The surface that the binder covered on the sporulation inhibitor of replication protein SirA was almost entirely helical. It mixed aromatic and aliphatic side chains with charged and polar ones.

Target sequence: MKTYELYLIQEDIAKAYFGREYLFFDLFARFSESGSLSEKKVLYKQMMYITMPLQVMKIHHRLEQALRVLGKYERTHHTHRLYTGAEYGEIMVKSQYIRMNTSGNVSMETTFFEVLRKCELTFLAMDYENKKYGWLNPLKQVRTYV

Starting binder, a 66-residue minibinder: PPPVIIIPTGDNIYTAYTPDGRYVRVRVEIDGDDVTVTVLEVDDDDDDDFIASAIFFLLAFLLRRR

Modelled complex:
Amino acid sequence: MKTYELYLIQEDIAKAYFGREYLFFDLFARFSESGSLSEKKVLYKQMMYITMPLQVMKIHHRLEQALRVLGKYERTHHTHRLYTGAEYGEIMVKSQYIRMNTSGNVSMETTFFEVLRKCELTFLAMDYENKKYGWLNPLKQVRTYV
Amino acid sequence: PPPVIIIPTGDNIYTAYTPDGRYVRVRVEIDGDDVTVTVLEVDDDDDDDFIASAIFFLLAFLLRRR
């Protein structure tokens, strides 16, 4: 079972910190693991500062539309579940972040990522267990000229 | 201007980053109304305006309620 968490980063911040995404990962990972209430408050304020609330109705609709034709599809409140042969995936959409769990098949991961990357430009996906992270949208940098 | 990112990196220790990769690491101790800032490390110590701006933003961010 593989878990990703995704946040939508404000476009101006995503552009400004392109190439330094380790700072975003460090921030989110520290929030996830901190036992200190005072530390969590600072981390939370930073996370709210750099992320955007999700357009949850749009994302839910796009997921339902895309997933219901691919296999056995169920939705329970915030969570979409898809069963295709021996593969399983679930994706939970909350107001500020997305969590997805897959049975370790790259095909299921790719399916979820393709839906999400067409919804918004600056989703950052994080795999805390394997210390991996990356943008869902284009691999090359968008240049900003001033 | 691009925003400053603040990461708690120790007990009362914070690192403030700017998009160009520069940073200031400080210890901030709050005792009632008294705030003491000790500069622990600076990436670009020739730029006093950078240091002052980073510390000012960090303190404003730490001390605001939301």

One stretch of this surface ran from the target's I13 to R30, with R20 in a loop, and another from S38 to I50. All mutations were made in the binder, each trial building on the running best. Every structure and every effect on binding described here was predicted by computation, not measured.

## Trial 1: I5V

I5V shortened an isoleucine in the binder's first strand. The starting design could not be placed reliably on SirA, so I5 had no known partners. Predicted affinity fell. The variant's placement was equally uncertain, leaving no contacts to explain the result, and the starting design remained the running best.

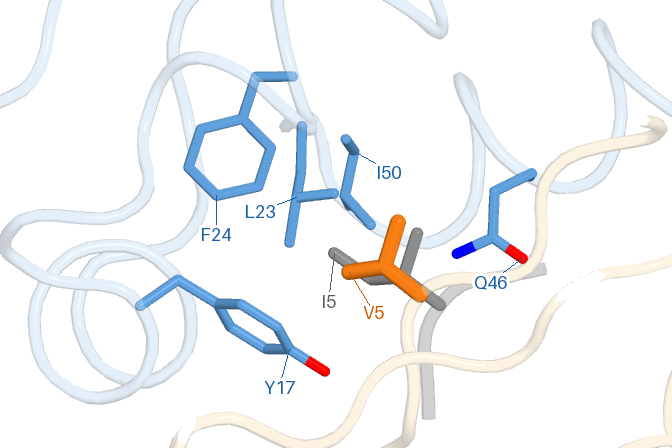
I5V is shown near the target's Y17, L23, F24 and I50, with the old side chain gray, the new one orange and target residues blue. Only one of the repeated predictions is pictured each time, with dashes for its possible hydrogen bonds; the description keeps to bonds found in a majority of the models.

## Trial 2: P19Y

P19Y put a large aromatic ring in place of a loop proline, whose contacts were likewise unknown. The modelled interface deteriorated. There was still no trustworthy pose from which to read a cause, and the proline stayed.

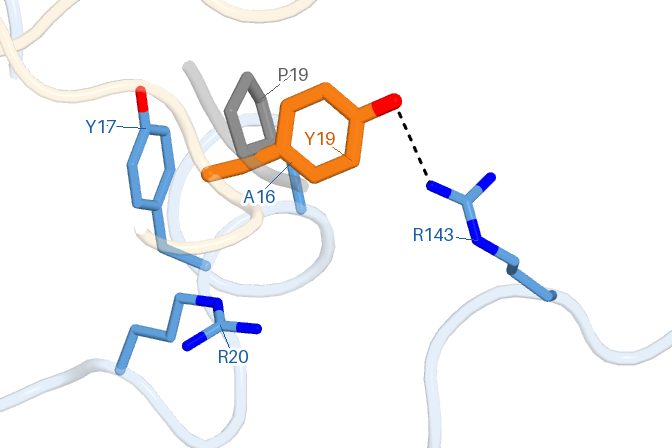
P19Y is shown with the target's A16, Y17 and R20.

## Trial 3: Y17H+F61L

Y17H+F61L exchanged a tyrosine in the binder's second strand for histidine and a helix phenylalanine for leucine. Neither old residue had established contacts. Predicted affinity rose sharply, and the pair entered the running best.

The binder now had a well-defined pose. H17 rested against the target's L23 and made a backbone hydrogen bond with the target's Y17. L61 packed against the target's V42, K45 and Q46, with a backbone hydrogen bond to K45. Smaller side chains may have let the surfaces meet more closely, but neither mutation was tested alone, so the credit could not be divided.

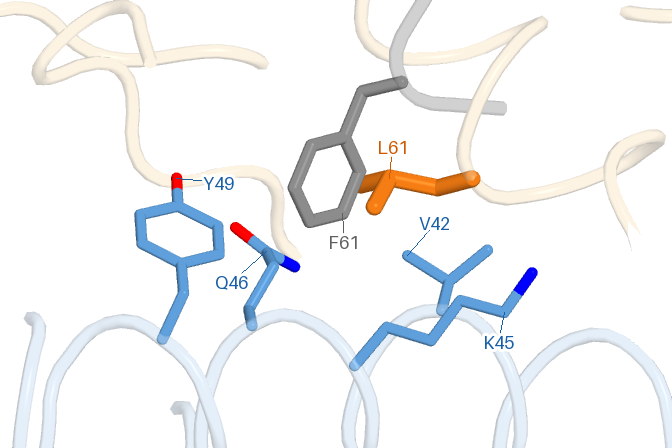
F61L is shown with the target's V42, K45, Q46 and Y49.

## Trial 4: P3Q

P3Q placed glutamine in the binder's N-terminal loop, where proline had a backbone hydrogen bond with the target's Y17. The modelled interface deteriorated greatly. The binder lost its defined pose, perhaps because a polar amide was poorly suited to this aromatic part of SirA. P3 was retained.

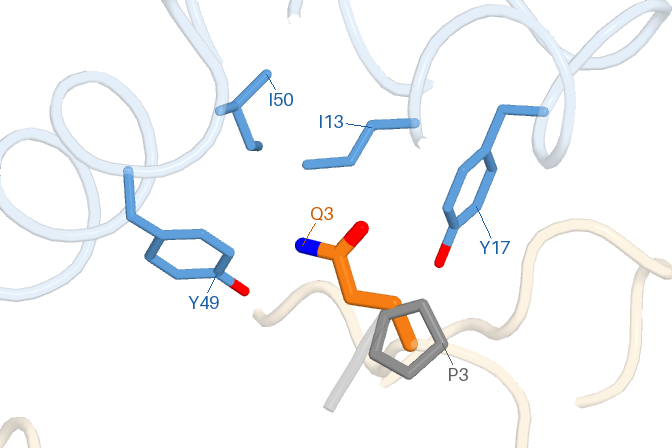
P3Q is overlaid on the earlier pose, beside the target's I13, Y17, Y49 and I50.

## Trial 5: I6S

In the first strand, I6 shared a backbone hydrogen bond with the target's Q46, and I6S made its side chain small and polar. A steep fall in predicted affinity followed, and the mutation was dropped. The variant could not be positioned with confidence. A backbone bond alone did not explain such sensitivity; isoleucine, which favors strands, may have supported the binder's own fold.

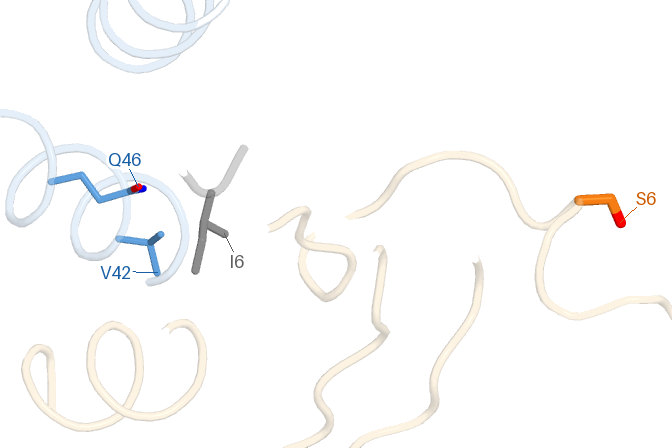
I6S is overlaid on the earlier pose, near the target's V42 and Q46.

## Trial 6: P19K

P19K introduced a long, positively charged side chain. The loop proline had lain against the target's A16 and Y17, with a backbone hydrogen bond to R20. Predicted affinity fell a long way, so P19 stayed. No dependable pose remained. Lysine plausibly fitted badly on that nonpolar patch, and the neighboring arginine may have repelled it.

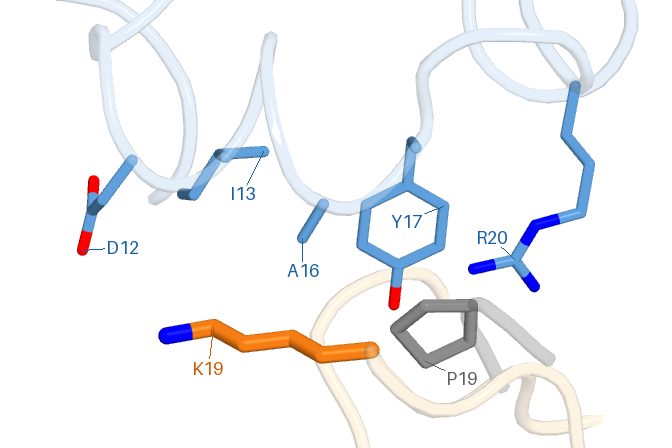
P19K is shown with the target's A16, Y17 and R20.

## Trial 7: V4P

V4P extended the binder's opening run of prolines, replacing a valine that had a backbone hydrogen bond with the target's Y49. The modelled interface improved, and this became the running best. P4 kept the bond, while the binder's P2 gained packing against the target's Y17. Since proline restricts backbone rotation, it probably held the N-terminus in a shape that suited the surface.

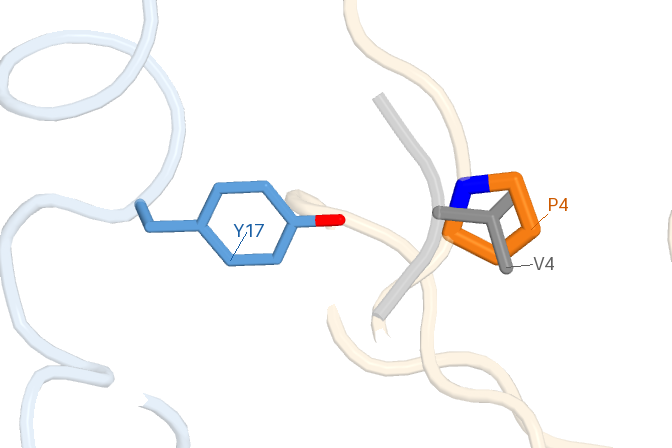
V4P is shown with the target's Y17.

## Trial 8: P3T

P3T substituted a small, hydroxyl-bearing residue for the loop proline, which now packed against the target's Y49 as well as sharing a backbone hydrogen bond with its Y17. Predicted affinity fell, and the running best stood. Threonine preserved both interactions, but the binder's P2 came away from the target's Y17. As with glutamine, a polar side chain seemed a poor match for these aromatic surroundings.

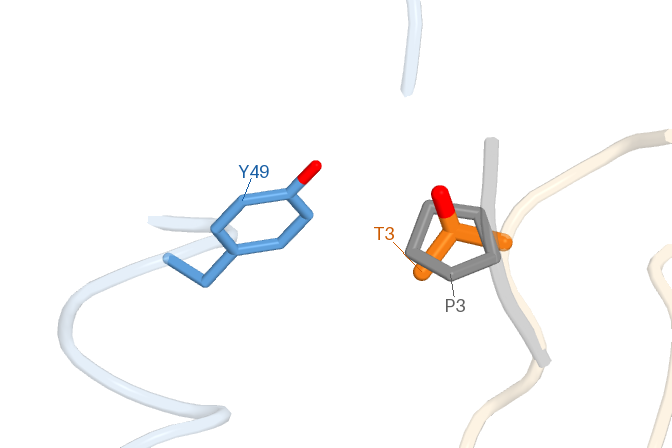
P3T is shown with the target's Y49.

## Trial 9: R64D

R64D reversed a charge in the binder's C-terminal loop, where arginine had a backbone hydrogen bond with the target's K45. The modelled interface was essentially unchanged, and R64 was kept. Aspartate lost the bond and only grazed the target's K41. An acid near lysines might seem attractive, but any such attraction was probably weak at an exposed edge.

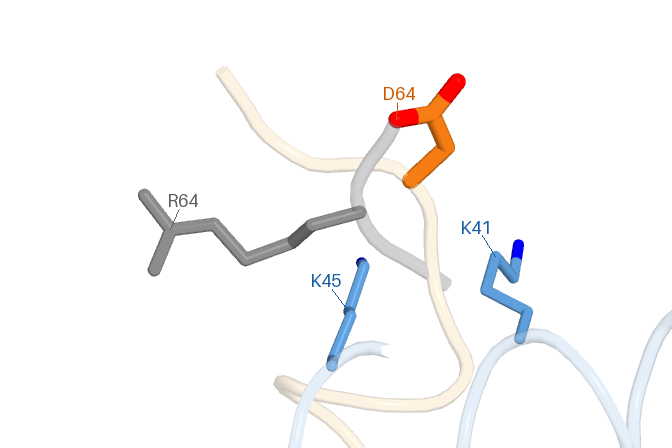
R64D is shown with the target's K41 and K45.

## Trial 10: L58R

L58R placed arginine in the binder's helix, at a leucine that only brushed the target's V42. The modelled interface deteriorated, and the mutation was discarded.

R58 made only glancing contact with the target's Y49. The binder's L62 gained contacts with the target's K45 and Q46, but P2 left the target's Y17, and both P4 and F57 lost their hold on its Y49. The long, charged side chain seemed to have shifted the binder, showing how a residue with little direct contact could still matter.

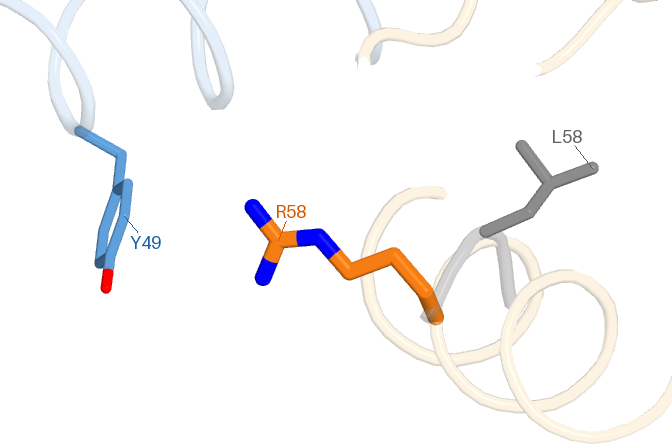
L58R is shown beside the target's Y49, with the old binder overlaid on the new pose.

## Trial 11: P19V

P19V offered valine to the target's A16, Y17 and R20, the partners of the loop proline. Predicted affinity held about level, leaving the running best as it was. Valine reproduced the proline's contacts. The binder's T18 gained a backbone hydrogen bond to the target's R20, while P2 and I5 lost some contacts. Set beside tyrosine and lysine, this suggested that compact, nonpolar character mattered more here than the proline ring itself.

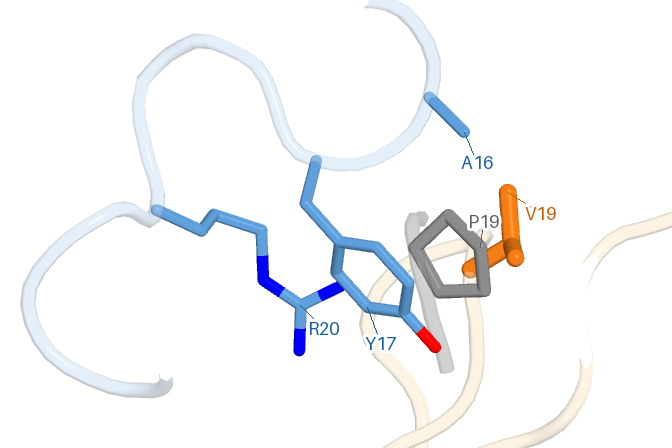
P19V is shown with the target's A16, Y17 and R20.

## Trial 12: I5L

I5L moved the branch point of a first-strand side chain. Isoleucine nestled among the target's Y17, L23, F24 and I50, with a backbone hydrogen bond to that tyrosine. There was no appreciable change in predicted affinity, and I5 stayed. Leucine kept everything except the contact with I50, so this hydrophobic cluster apparently accepted either shape at the same size.

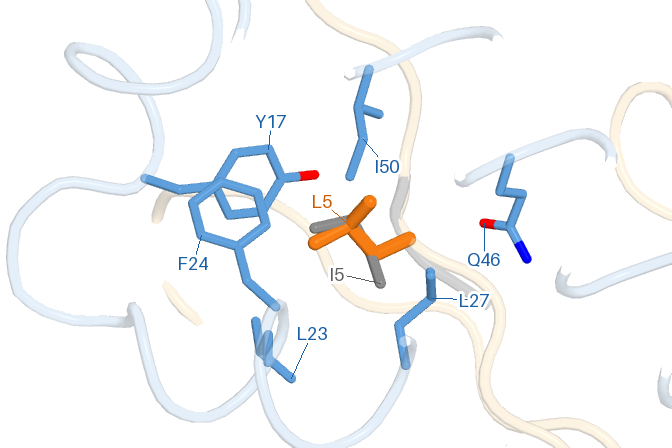
I5L is shown among the target's Y17, L23, F24 and I50.

## Trial 13: Y14W

Y14W enlarged an aromatic residue in the second strand, where tyrosine rested on the target's V42. Predicted affinity rose, and W14 joined the running best. Tryptophan kept V42 and also reached the target's E39, while the binder's P8 took over from I7 in packing against the target's R30. The broader ring likely covered more of the helix, including the nonpolar stem of the glutamate.

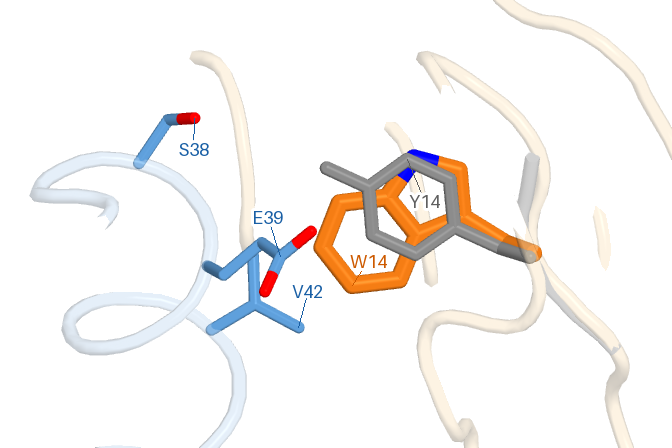
Y14W is shown with the target's S38, E39 and V42.

## Trial 14: I5A

I5A trimmed to a methyl group the strand residue that contacted the target's Y17, L23, F24 and I50. The modelled interface deteriorated severely, and isoleucine was retained. The variant had no reliable placement. Alanine was presumably too short to fill the cluster, a reading consistent with the tolerance of leucine and with the earlier, less interpretable fall with valine.

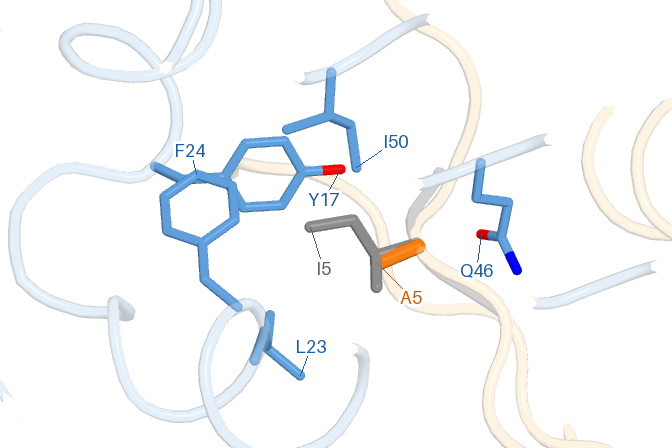
I5A is overlaid on the earlier pose, among the target's Y17, L23, F24 and I50.

## Trial 15: D20S

D20S removed a negative charge from a binder loop, where aspartate made only marginal contact with the target's R20. Predicted affinity stayed much the same, and the mutation was not adopted. Serine gained a backbone hydrogen bond with R20. That bond may have offset a lost attraction, or both may have mattered little.

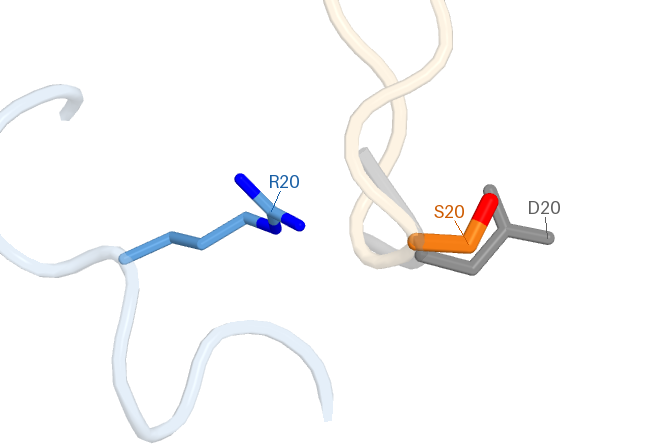
D20S is shown with the target's R20.

## Trial 16: L61V

L61V shortened the helix residue that packed against the target's V42, K45 and Q46 and had a backbone hydrogen bond to K45. The modelled interface deteriorated, so leucine stayed. Valine kept the bond and Q46 but no longer packed against V42 or K45. The binder's I6 gained contact with the target's Q46, and L62 lost its bond to the target's K41. Valine probably lacked the necessary reach, and it also suits helices less well.

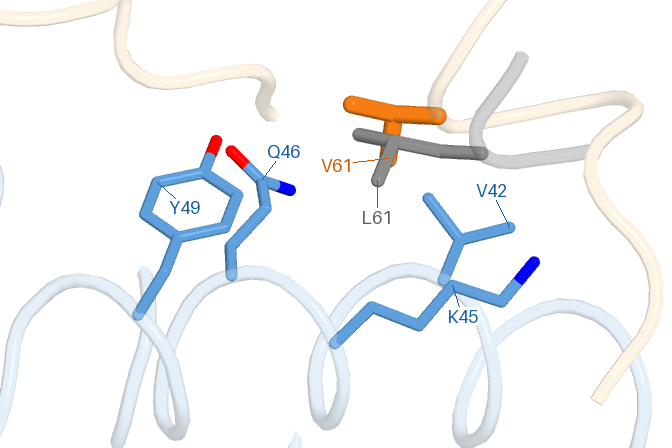
L61V is shown with the target's V42, K45, Q46 and Y49.

## Trial 17: D20N+L62N

D20N+L62N introduced asparagine in both a loop and the helix. D20 had skimmed the target's R20, while L62 lay against the target's V42 and had a backbone hydrogen bond with its K41. Predicted affinity fell heavily, and neither mutation was kept.

N20 still only skimmed R20, whereas N62 lost the bond and scarcely reached V42. Since position 20 had tolerated serine, the loss of hydrophobic packing at 62 was the likelier cause, although no variant isolated it.

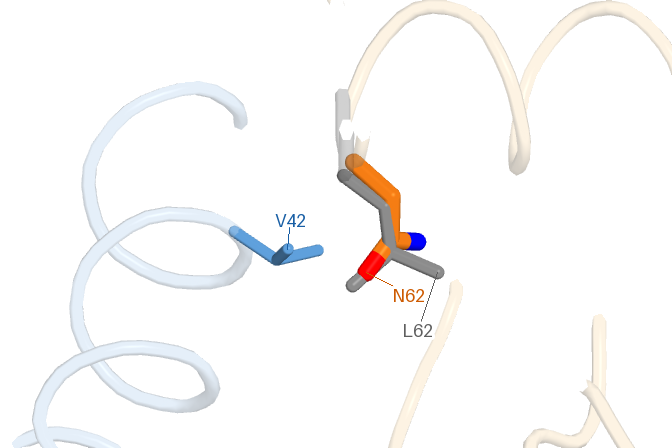
L62N is shown with the target's V42.

## Trial 18: R64D

R64D was tried again, now with W14 present. The loop arginine still had its backbone hydrogen bond to the target's K45. The modelled interface neither improved nor deteriorated noticeably, and R64 remained. Aspartate lightly touched the target's K41 and K45, the binder's L62 lost its bond to K41, and I7 replaced P8 against the target's R30. These contacts and the charge at 64 appeared to have little net effect.

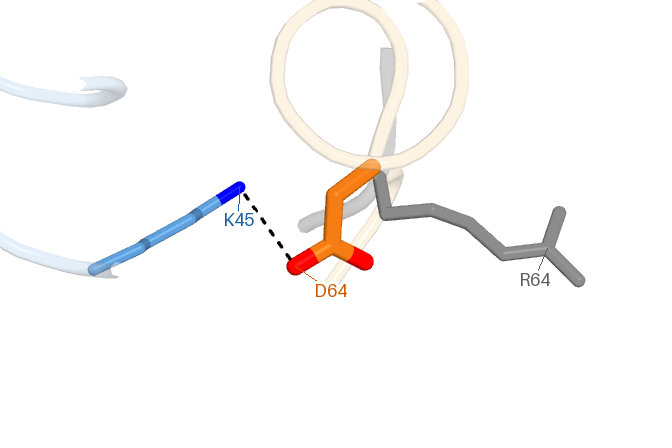
R64D is shown with the target's K45.

## Trial 19: P3L

P3L put leucine in the N-terminal loop, where proline lay against the target's Y49 and had a backbone hydrogen bond with its Y17. Predicted affinity was about the same, and P3 was kept. Leucine maintained both interactions. Given the results with glutamine and threonine, albeit in earlier designs, the position seemed to need nonpolar character more than rigidity.

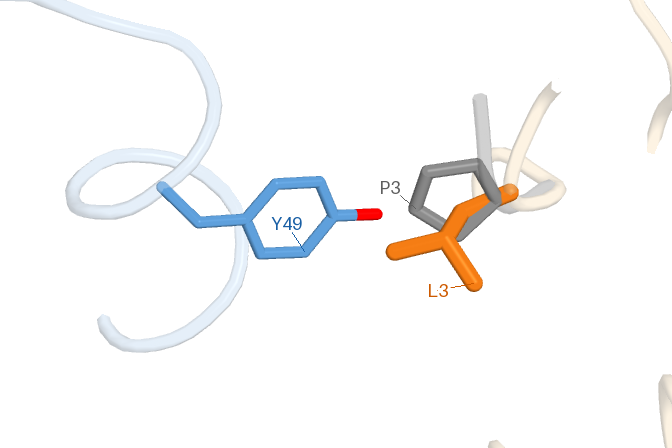
P3L is shown with the target's Y49.

## What the predictions favored

The best design overall carried V4P+Y14W+Y17H+F61L. It had a well-defined modelled interface and far higher predicted affinity than the start.

Final binder: PPPPIIIPTGDNIWTAHTPDGRYVRVRVEIDGDDVTVTVLEVDDDDDDDFIASAIFFLLALLLRRR

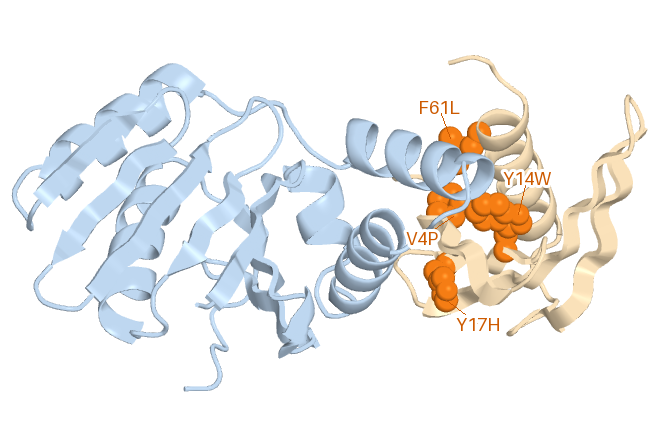
The whole final complex is shown with the target pale blue, the binder pale orange and the side chains that differ from the start as orange spheres.

On the target's Y17, L23, F24 and I50, the predictions favored a full-sized aliphatic residue, isoleucine or leucine, at binder position 5. Around this anchor they favored a nonpolar residue at 3, proline at 4, isoleucine over serine at 6, and compact proline or valine at 19. H17 lay against the target's L23, though its benefit was never separated from that of L61.

On the target's stretch from E39 to Q46, they favored tryptophan at binder position 14, leucine at 61 and probably a hydrophobic residue at 62, all meeting the target's V42. The charge changes at binder positions 20 and 64, when made alone, mattered little. The changes to avoid, by these predictions, were smaller side chains at 5 or 61, polar ones at 3, 6 and probably 62, bulky or positively charged ones at 19, and arginine at 58.